Side-chain changes in a minibinder against a SpoIIAA-like protein

The surface that the binder covered on its target, a SpoIIAA-like protein from Alphaproteobacteria, was formed by helices and adjoining loops, with aromatic and aliphatic side chains interspersed with aspartates. The binder, a helical protein of 90 residues, met it mainly through helix 1, with further contacts from helices 2 and 4. Every structure and outcome described here was computed, and none was measured.

Target sequence: MFEILAESTPDILAIRISGKLDKSDYDRLHPWLDQRLHEQPRPAMLIVMEDFRGWDSLGAVVEDIKLDMAHHDDLRRIAMVGDQAWQKWMAMIAVPFVSAEIRYFDANEIDLARIWLRGSGNGNG

Starting binder sequence: SPLTKEDRRYYSKLLYQLAYLYPELFDEEDKDFIELAAAKLATGKELSFETLRRIARVIFKIGEKKGGEEGEELKRIAEELLRKVREAEQ

Modelled complex:
């Protein structure tokens, strides 16, 4: 499941992912991200992972890869917040595939993630 | 090189995600190979034409074992990779 968080701003986008992502999640995520990146280049992003269990099909995997390829150089920083299982998802989600600085934070460190996303993000890089 | 930087990202991510999505469909001898190949693709290290063909063969085999629409899509992806390698070798 994909959800846009209320704290999302043009400069720091914020989403939650939970369970298994399916193709319909990407049908909502693709146009939302396209629009945000059209309005403001190189925002930061907060990604909150709550019981994230990967993708439900090859169709969801293909849509995830398409999203990455379309936007691999469009974000300046990504903070990933989740439980200790996230390490197995790291190679599949982001790090080798995007140019952004990426950091992992435990669920109890989400305030540190927000501080890190703001620390260099106010248009001065 | 037969692969653009964009192609390298595509195939690296696909290999990692297939290994997690369908681990039971990989032959034992292919598991270690795929993990190393995906890492080389992601880090810009050179891959021989033979290594790229082997990547394509592994994707094709997963497609055959998977079957259905997803299996056919994997076969098309593998054939496209082979076409890129063939064009670069000529």
């Amino acid at each position: 499941m994909f959800e846009i968080l209320a704290e999302s701003t043009p400069d720091i986008l914020a989403i939650r992912i939970s369970g298994k992502l399916d193709k319909s999640d990407y049908d909502r995520l693709h146009p939302w991200l396209d629009q945000r990146l059209h309005e403001q280049p190189r925002p930061a992003m907060l990604i909150v992972m709550e019981d994230f269990r990967g993708w439900d099909s090859l169709g969801a995997v293909v849509e995830d890869i398409k999203l990455d390829m379309a936007h691999h150089d469009d974000l300046r920083r990504i903070a990933m917040v989740g439980d200790q299982a996230w390490q197995k998802w790291m190679a599949m989600i982001a790090v080798p595939f995007v140019s952004a600085e990426i950091r992992y934070f435990d669920a109890n460190e989400i305030d540190l993630a927000r501080i890190w996303l703001r620390g260099s993000g106010n248009g001065n890089g | 090189s037969p692969l653009t930087k964009e192609d390298r990202r595509y195939y690296s991510k696909l290999l990692y995600q297939l290994a997690y999505l369908y681990p039971e469909l990989f032959d034992e001898e292919d598991k270690d190979f795929i993990e190393l190949a995906a890492a080389k693709l992601a880090t810009g290290k050179e891959l021989s034409f033979e290594t790229l063909r082997r990547i394509a063969r592994v994707i094709f085999k997963i497609g055959e074992k998977k079957g259905g629409e997803e299996g056919e899509e994997l076969k098309r992806i593998a054939e496209e990779l082979l076409r890129k390698v063939r064009e670069a070798e000529q």

Each variant was built on the running best, initially the starting design, and compared with it. Mutations always refer to the binder.

The first variant carried Y10F in helix 1, where Tyr10 rested against the target's Ile65. It was predicted to weaken binding and was set aside. Phe10 kept Ile65 and reached Met69, while the binder's Leu21 lost the target's Ser57. These contacts did not clearly explain the decline.

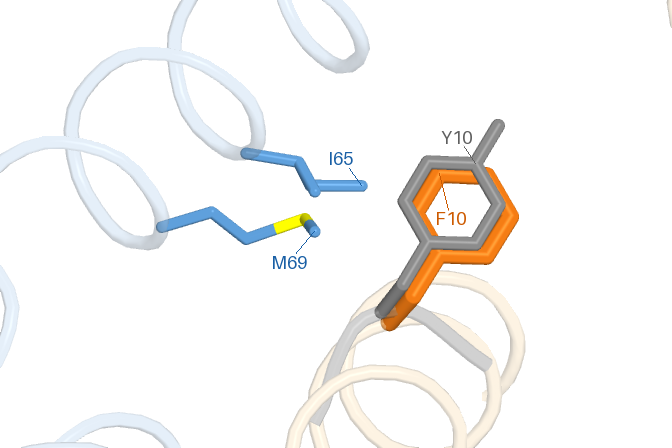
Y10F beside the target's Ile65 and Met69, with the old side chain in gray, the new one in orange and target residues in blue. Only one of the repeated predictions is pictured each time, with dashes for its possible hydrogen bonds; some don't hold up in repeat predictions, and the text doesn't count them.

R9M replaced a helix 1 arginine that lay against the target's His72 and Phe97, hydrogen bonding to the former and to the backbone of the latter. Binding was predicted to strengthen, and the variant became the running best. Met9 gave up the hydrogen bonds but touched Asp68 and Met69 as well as His72 and Phe97, and the binder's Arg8 and Ala42 also reached Phe97. A flexible, uncharged chain probably suited this partly nonpolar pocket.

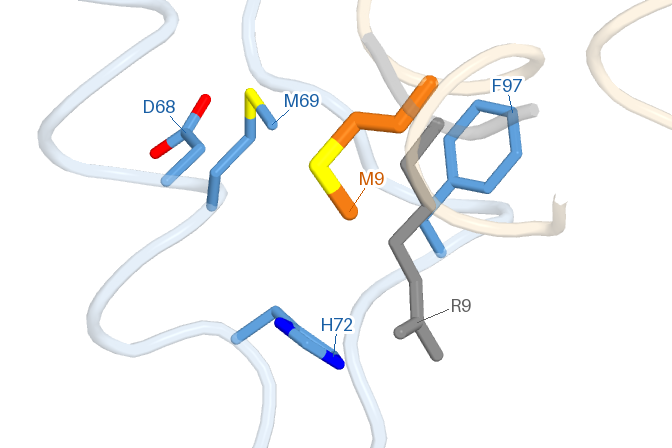
R9M with the target's Asp68, Met69, His72 and Phe97.

Further along helix 1, Q17L removed a glutamine that touched the target's Trp55, Val61 and Met92 and hydrogen bonded to Asp64. This was predicted to weaken binding. Leu17 found nonpolar partners in Trp55, Val61, Ile65, Trp89 and Ile93, but they apparently could not compensate for leaving Asp64 without that hydrogen bond.

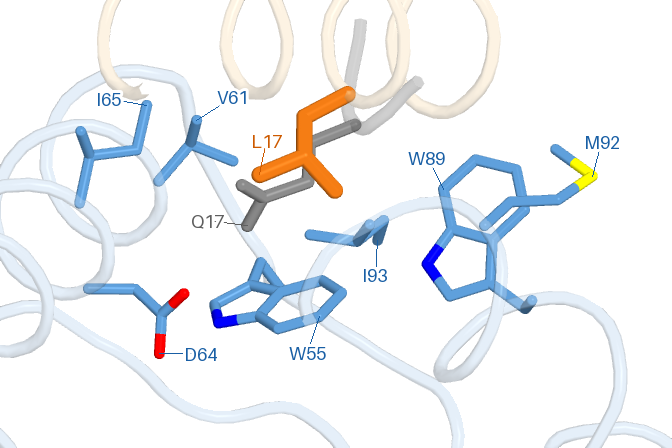
Q17L with the target's Trp55, Val61, Asp64, Ile65 and Ile93.

In helix 2, A42M enlarged an alanine adjoining the target's Pro96 and Phe97. Predicted binding was essentially unchanged, and the mutation was not kept. Met42 met the same residues, so its extra length seemed to offer little.

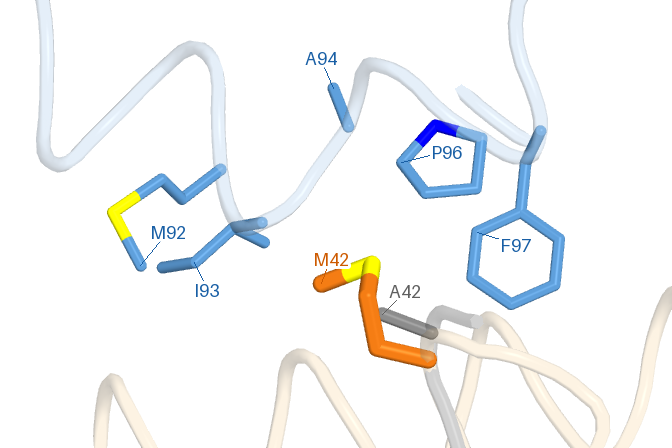
A42M with the target's Ile93, Pro96 and Phe97.

Y10D and K13L were introduced together in helix 1. Tyr10 had touched the target's Ile65 and Met69, while Lys13 formed salt bridges with Asp64 and Asp68, contacted Ile65 and Ala94, and hydrogen bonded to the Met92 backbone. The pair was predicted to weaken binding severely. The binder could not be placed reliably, so no new contacts could be read. Swapping a ring for a carboxylate while removing a positive charge may have been unfavorable near the target's aspartates, but the effects could not be separated.

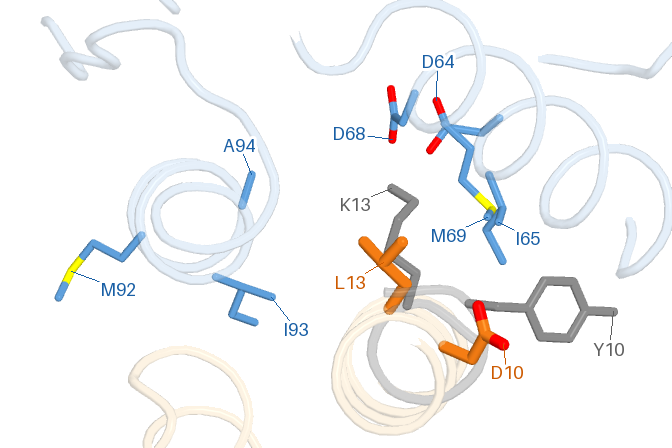
Y10D and K13L with the target's Asp64, Ile65, Asp68 and Met69.

Another helix 1 variant combined K5L, at a lysine that grazed the target's His72 and Phe97, with Q17W, at the glutamine bonded to Asp64. A large weakening of binding was predicted. The binder shifted on the target, with Leu5 against Phe97 and Trp17 against Trp55, Ser57, Leu58 and Val61. The bulky indole and the lost Asp64 bond were plausible causes, although K5L may have contributed.

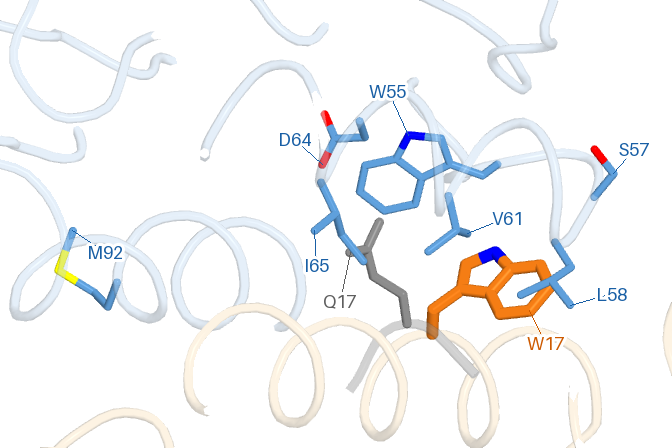
Q17W with the target's Trp55, Ser57, Leu58, Val61 and Asp64.

Y20V in helix 1 was combined with A39F and A42S in helix 2. Tyr20 had contacted the target's Arg53, Gly54, Trp89 and Met92 and hydrogen bonded to the Arg53 backbone. Ala39 had no persistent partner, and Ala42 adjoined Pro96 and Phe97. Together the mutations were predicted to strengthen binding, and all three entered the running best. Val20 settled against Trp55 and Trp86, Phe39 brushed Trp89, and Ser42 added Ile93. A compact side chain may have fitted better beside the tryptophans, but no single mutation could be credited.

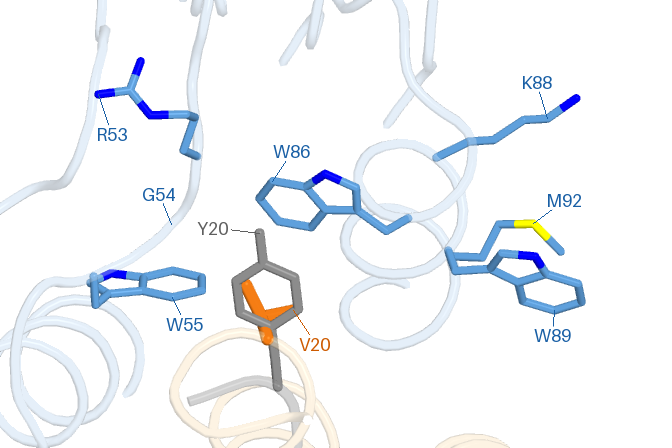
Y20V with the target's Arg53, Gly54, Trp55, Trp86 and Trp89.

L14A shortened a helix 1 leucine in only marginal contact with the target's Leu58, Val61 and Ile65. It left predicted binding about the same and was not adopted. Ala14 still grazed Ile65, and the longer chain had probably contributed little.

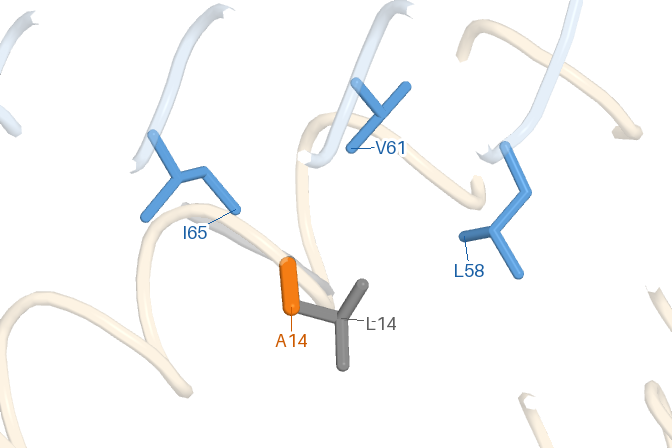
L14A with the target's Leu58, Val61 and Ile65.

K13M was paired with E35M. Lys13 lay along the target's Ile65 and formed salt bridges with Asp64 and Asp68, whereas Glu35, in helix 2, only skimmed Trp89. The variant was predicted to strengthen binding and became the running best. Met13 retained contact with Ile65 and Asp68, Met35 had no stable partner, and the binder's Leu21 gained the target's Val61. The salt bridges thus appeared dispensable in this setting. Methionine may have covered Ile65 without the cost of burying a charge, though removing the glutamate could also have helped.

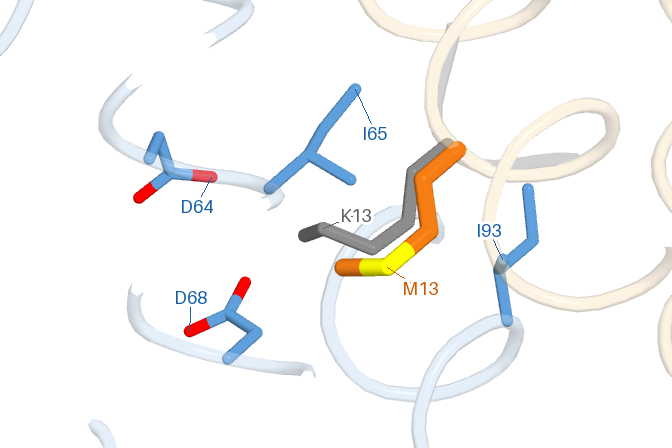
K13M with the target's Asp64, Ile65, Asp68 and Ile93.

Y10F was next combined with E70D in helix 4. Tyr10 touched the target's Ile65 and Met69, and Glu70 lay against Ser57 and Leu58, hydrogen bonding to the Leu58 backbone. Binding was predicted to weaken. Phe10 kept its partners, and the shorter Asp70 kept the hydrogen bond but lost Ser57. The binder's Leu21 also lost the target's Leu58 and Val61. This end of the interface may have loosened, but Y10F had already been unfavorable alone, so the role of E70D was uncertain.

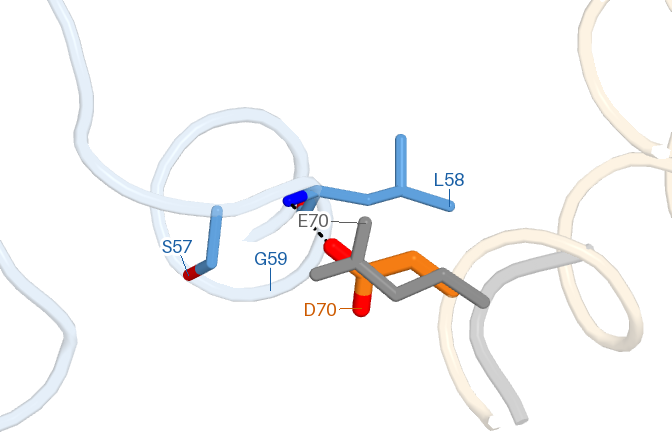
E70D with the target's Ser57, Leu58 and Gly59.

M13Q changed the methionine lying on the target's Ile65 and Asp68, and the accompanying Y22F changed a loop tyrosine at the fringe of Ser57 and Leu58. The two were predicted to weaken binding. Gln13 kept only Ile65, and Phe22 made no lasting contact. Either loss could have mattered.

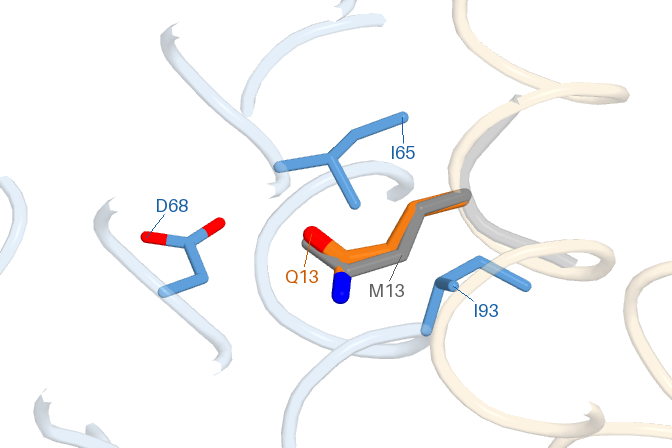
M13Q with the target's Ile65, Asp68 and Ile93.

Y16F removed the hydroxyl from a helix 1 tyrosine that sat among the target's Trp86, Trp89, Met90 and Ile93 and hydrogen bonded to the Trp86 backbone. No appreciable change in binding was predicted, and the tyrosine stayed. Phe16 kept all those neighbors without the bond, suggesting that the ring did most of the work.

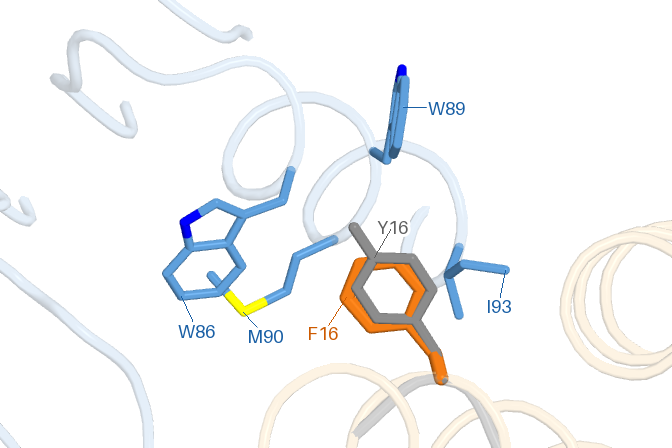
Y16F with the target's Trp86, Trp89, Met90 and Ile93.

M13Q, again at the methionine against the target's Ile65 and Asp68, was then paired with T43A, at a helix 2 threonine with no regular target contact. Predicted binding held roughly level, and neither mutation was kept. Gln13 lost Asp68 and Ala43 remained free, while the binder's Ser42 gained a hydrogen bond to the target's Ile93 backbone. Glutamine therefore seemed tolerable at position 13, unless other changes masked a cost.

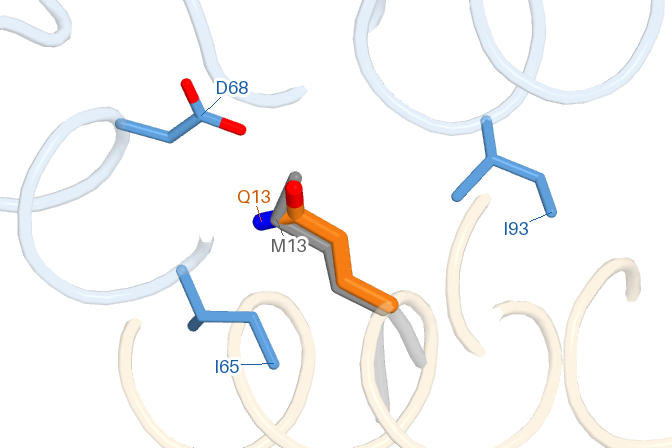
M13Q, from the variant with T43A, beside the target's Ile65, Asp68 and Ile93.

The same M13Q mutation was also joined to E73L, at a helix 4 glutamate touching the target's Leu58. This combination was predicted to weaken binding. Gln13 again retained only Ile65, and Leu73 simply kept Leu58. The preceding variant cast some suspicion on E73L, which added hydrophobic surface without finding a new partner, but it was never tested alone.

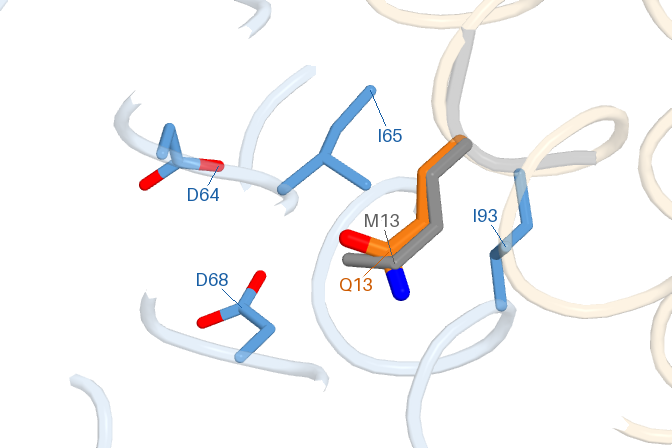
M13Q, from the variant with E73L, beside the target's Asp64, Ile65 and Asp68.

M9I substituted the methionine in contact with the target's Asp68, Met69 and Phe97. Weaker binding was predicted. Ile9 lost Asp68, and the binder's Arg8 lost the target's Phe97. The shorter, branched chain probably could not span the pocket as methionine did.

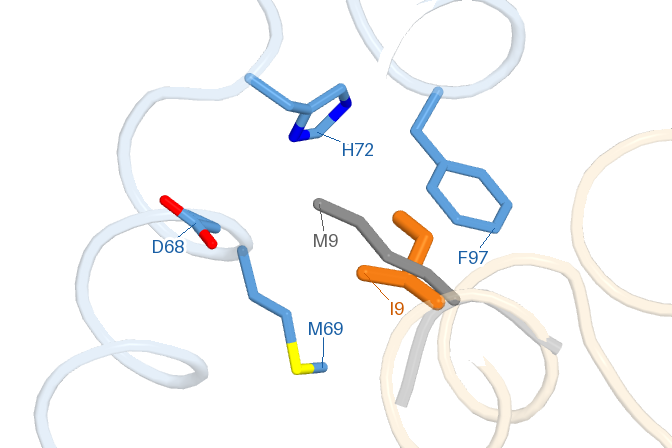
M9I with the target's Asp68, Met69, His72 and Phe97.

Q17I replaced the glutamine that lay against the target's Trp55 and Val61 and bonded to Asp64. It was predicted to weaken binding greatly. Ile17 kept Trp55 and Val61 and reached Met90, but the hydrogen bond vanished and the binder's Val20 lost Trp55. As with leucine and tryptophan, the missing amide was a likely cause, perhaps aggravated here by branching close to the backbone.

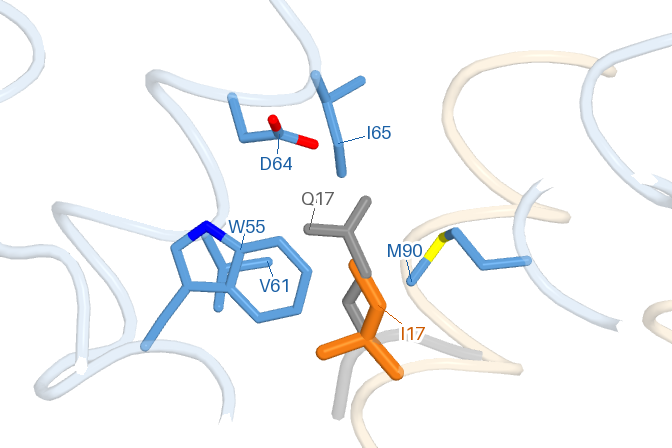
Q17I with the target's Trp55, Val61, Asp64 and Met90.

Y10F and Y16F were combined, altering the tyrosines against the target's Ile65 and Met69 and against its Trp86 region, respectively. Predicted binding was about unchanged, and the running best stood. Phe10 lost Met69, and Phe16 lost Ile93 and the Trp86 backbone bond. The contacts did not explain why Y10F was tolerated here, and its earlier cost may have depended on context.

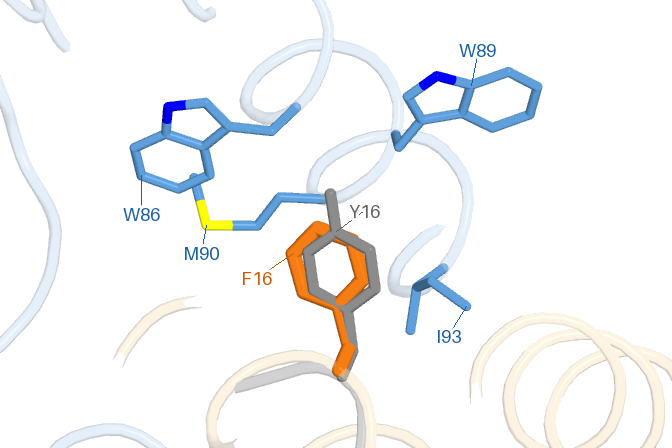
Y16F with the target's Trp86, Trp89, Met90 and Ile93.

The best design overall carried R9M, K13M, Y20V, E35M, A39F and A42S. Its interface was modelled with confidence, and it was predicted to bind far more strongly than the starting design.

Final binder sequence: SPLTKEDRMYYSMLLYQLAVLYPELFDEEDKDFIMLAAFKLSTGKELSFETLRRIARVIFKIGEKKGGEEGEELKRIAEELLRKVREAEQ

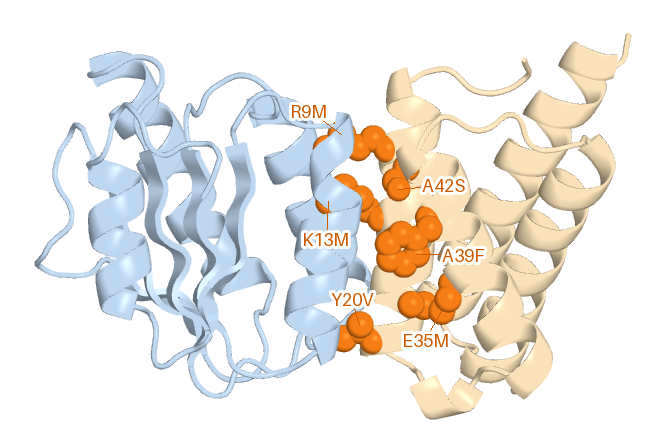
The final complex, with the target in pale blue, the binder in pale orange and side chains that differ from the start as orange spheres.

The predictions favored a largely nonpolar face on helix 1, punctuated by a glutamine at position 17 that bonded to the target's Asp64. On one side of it, they favored long, flexible, uncharged chains: Met9 against the target's Met69 and Phe97 and, less certainly, Met13 against Ile65, with Tyr10 alongside. Around the target's tryptophans, they accepted either tyrosine or phenylalanine at position 16 and favored a compact Val20, though only in company with Phe39 and Ser42, which both ended against the target's Ile93. The binder's Leu21, Glu70, Glu73 and Leu74 enclosed the target's Leu58, and no variant that altered those glutamates improved on them. Extra bulk at positions 14 and 42 brought no evident benefit. The predictions argued against isoleucine at position 9, against aspartate at 10 together with leucine at 13, and most consistently against exchanging Gln17 for a hydrophobic residue.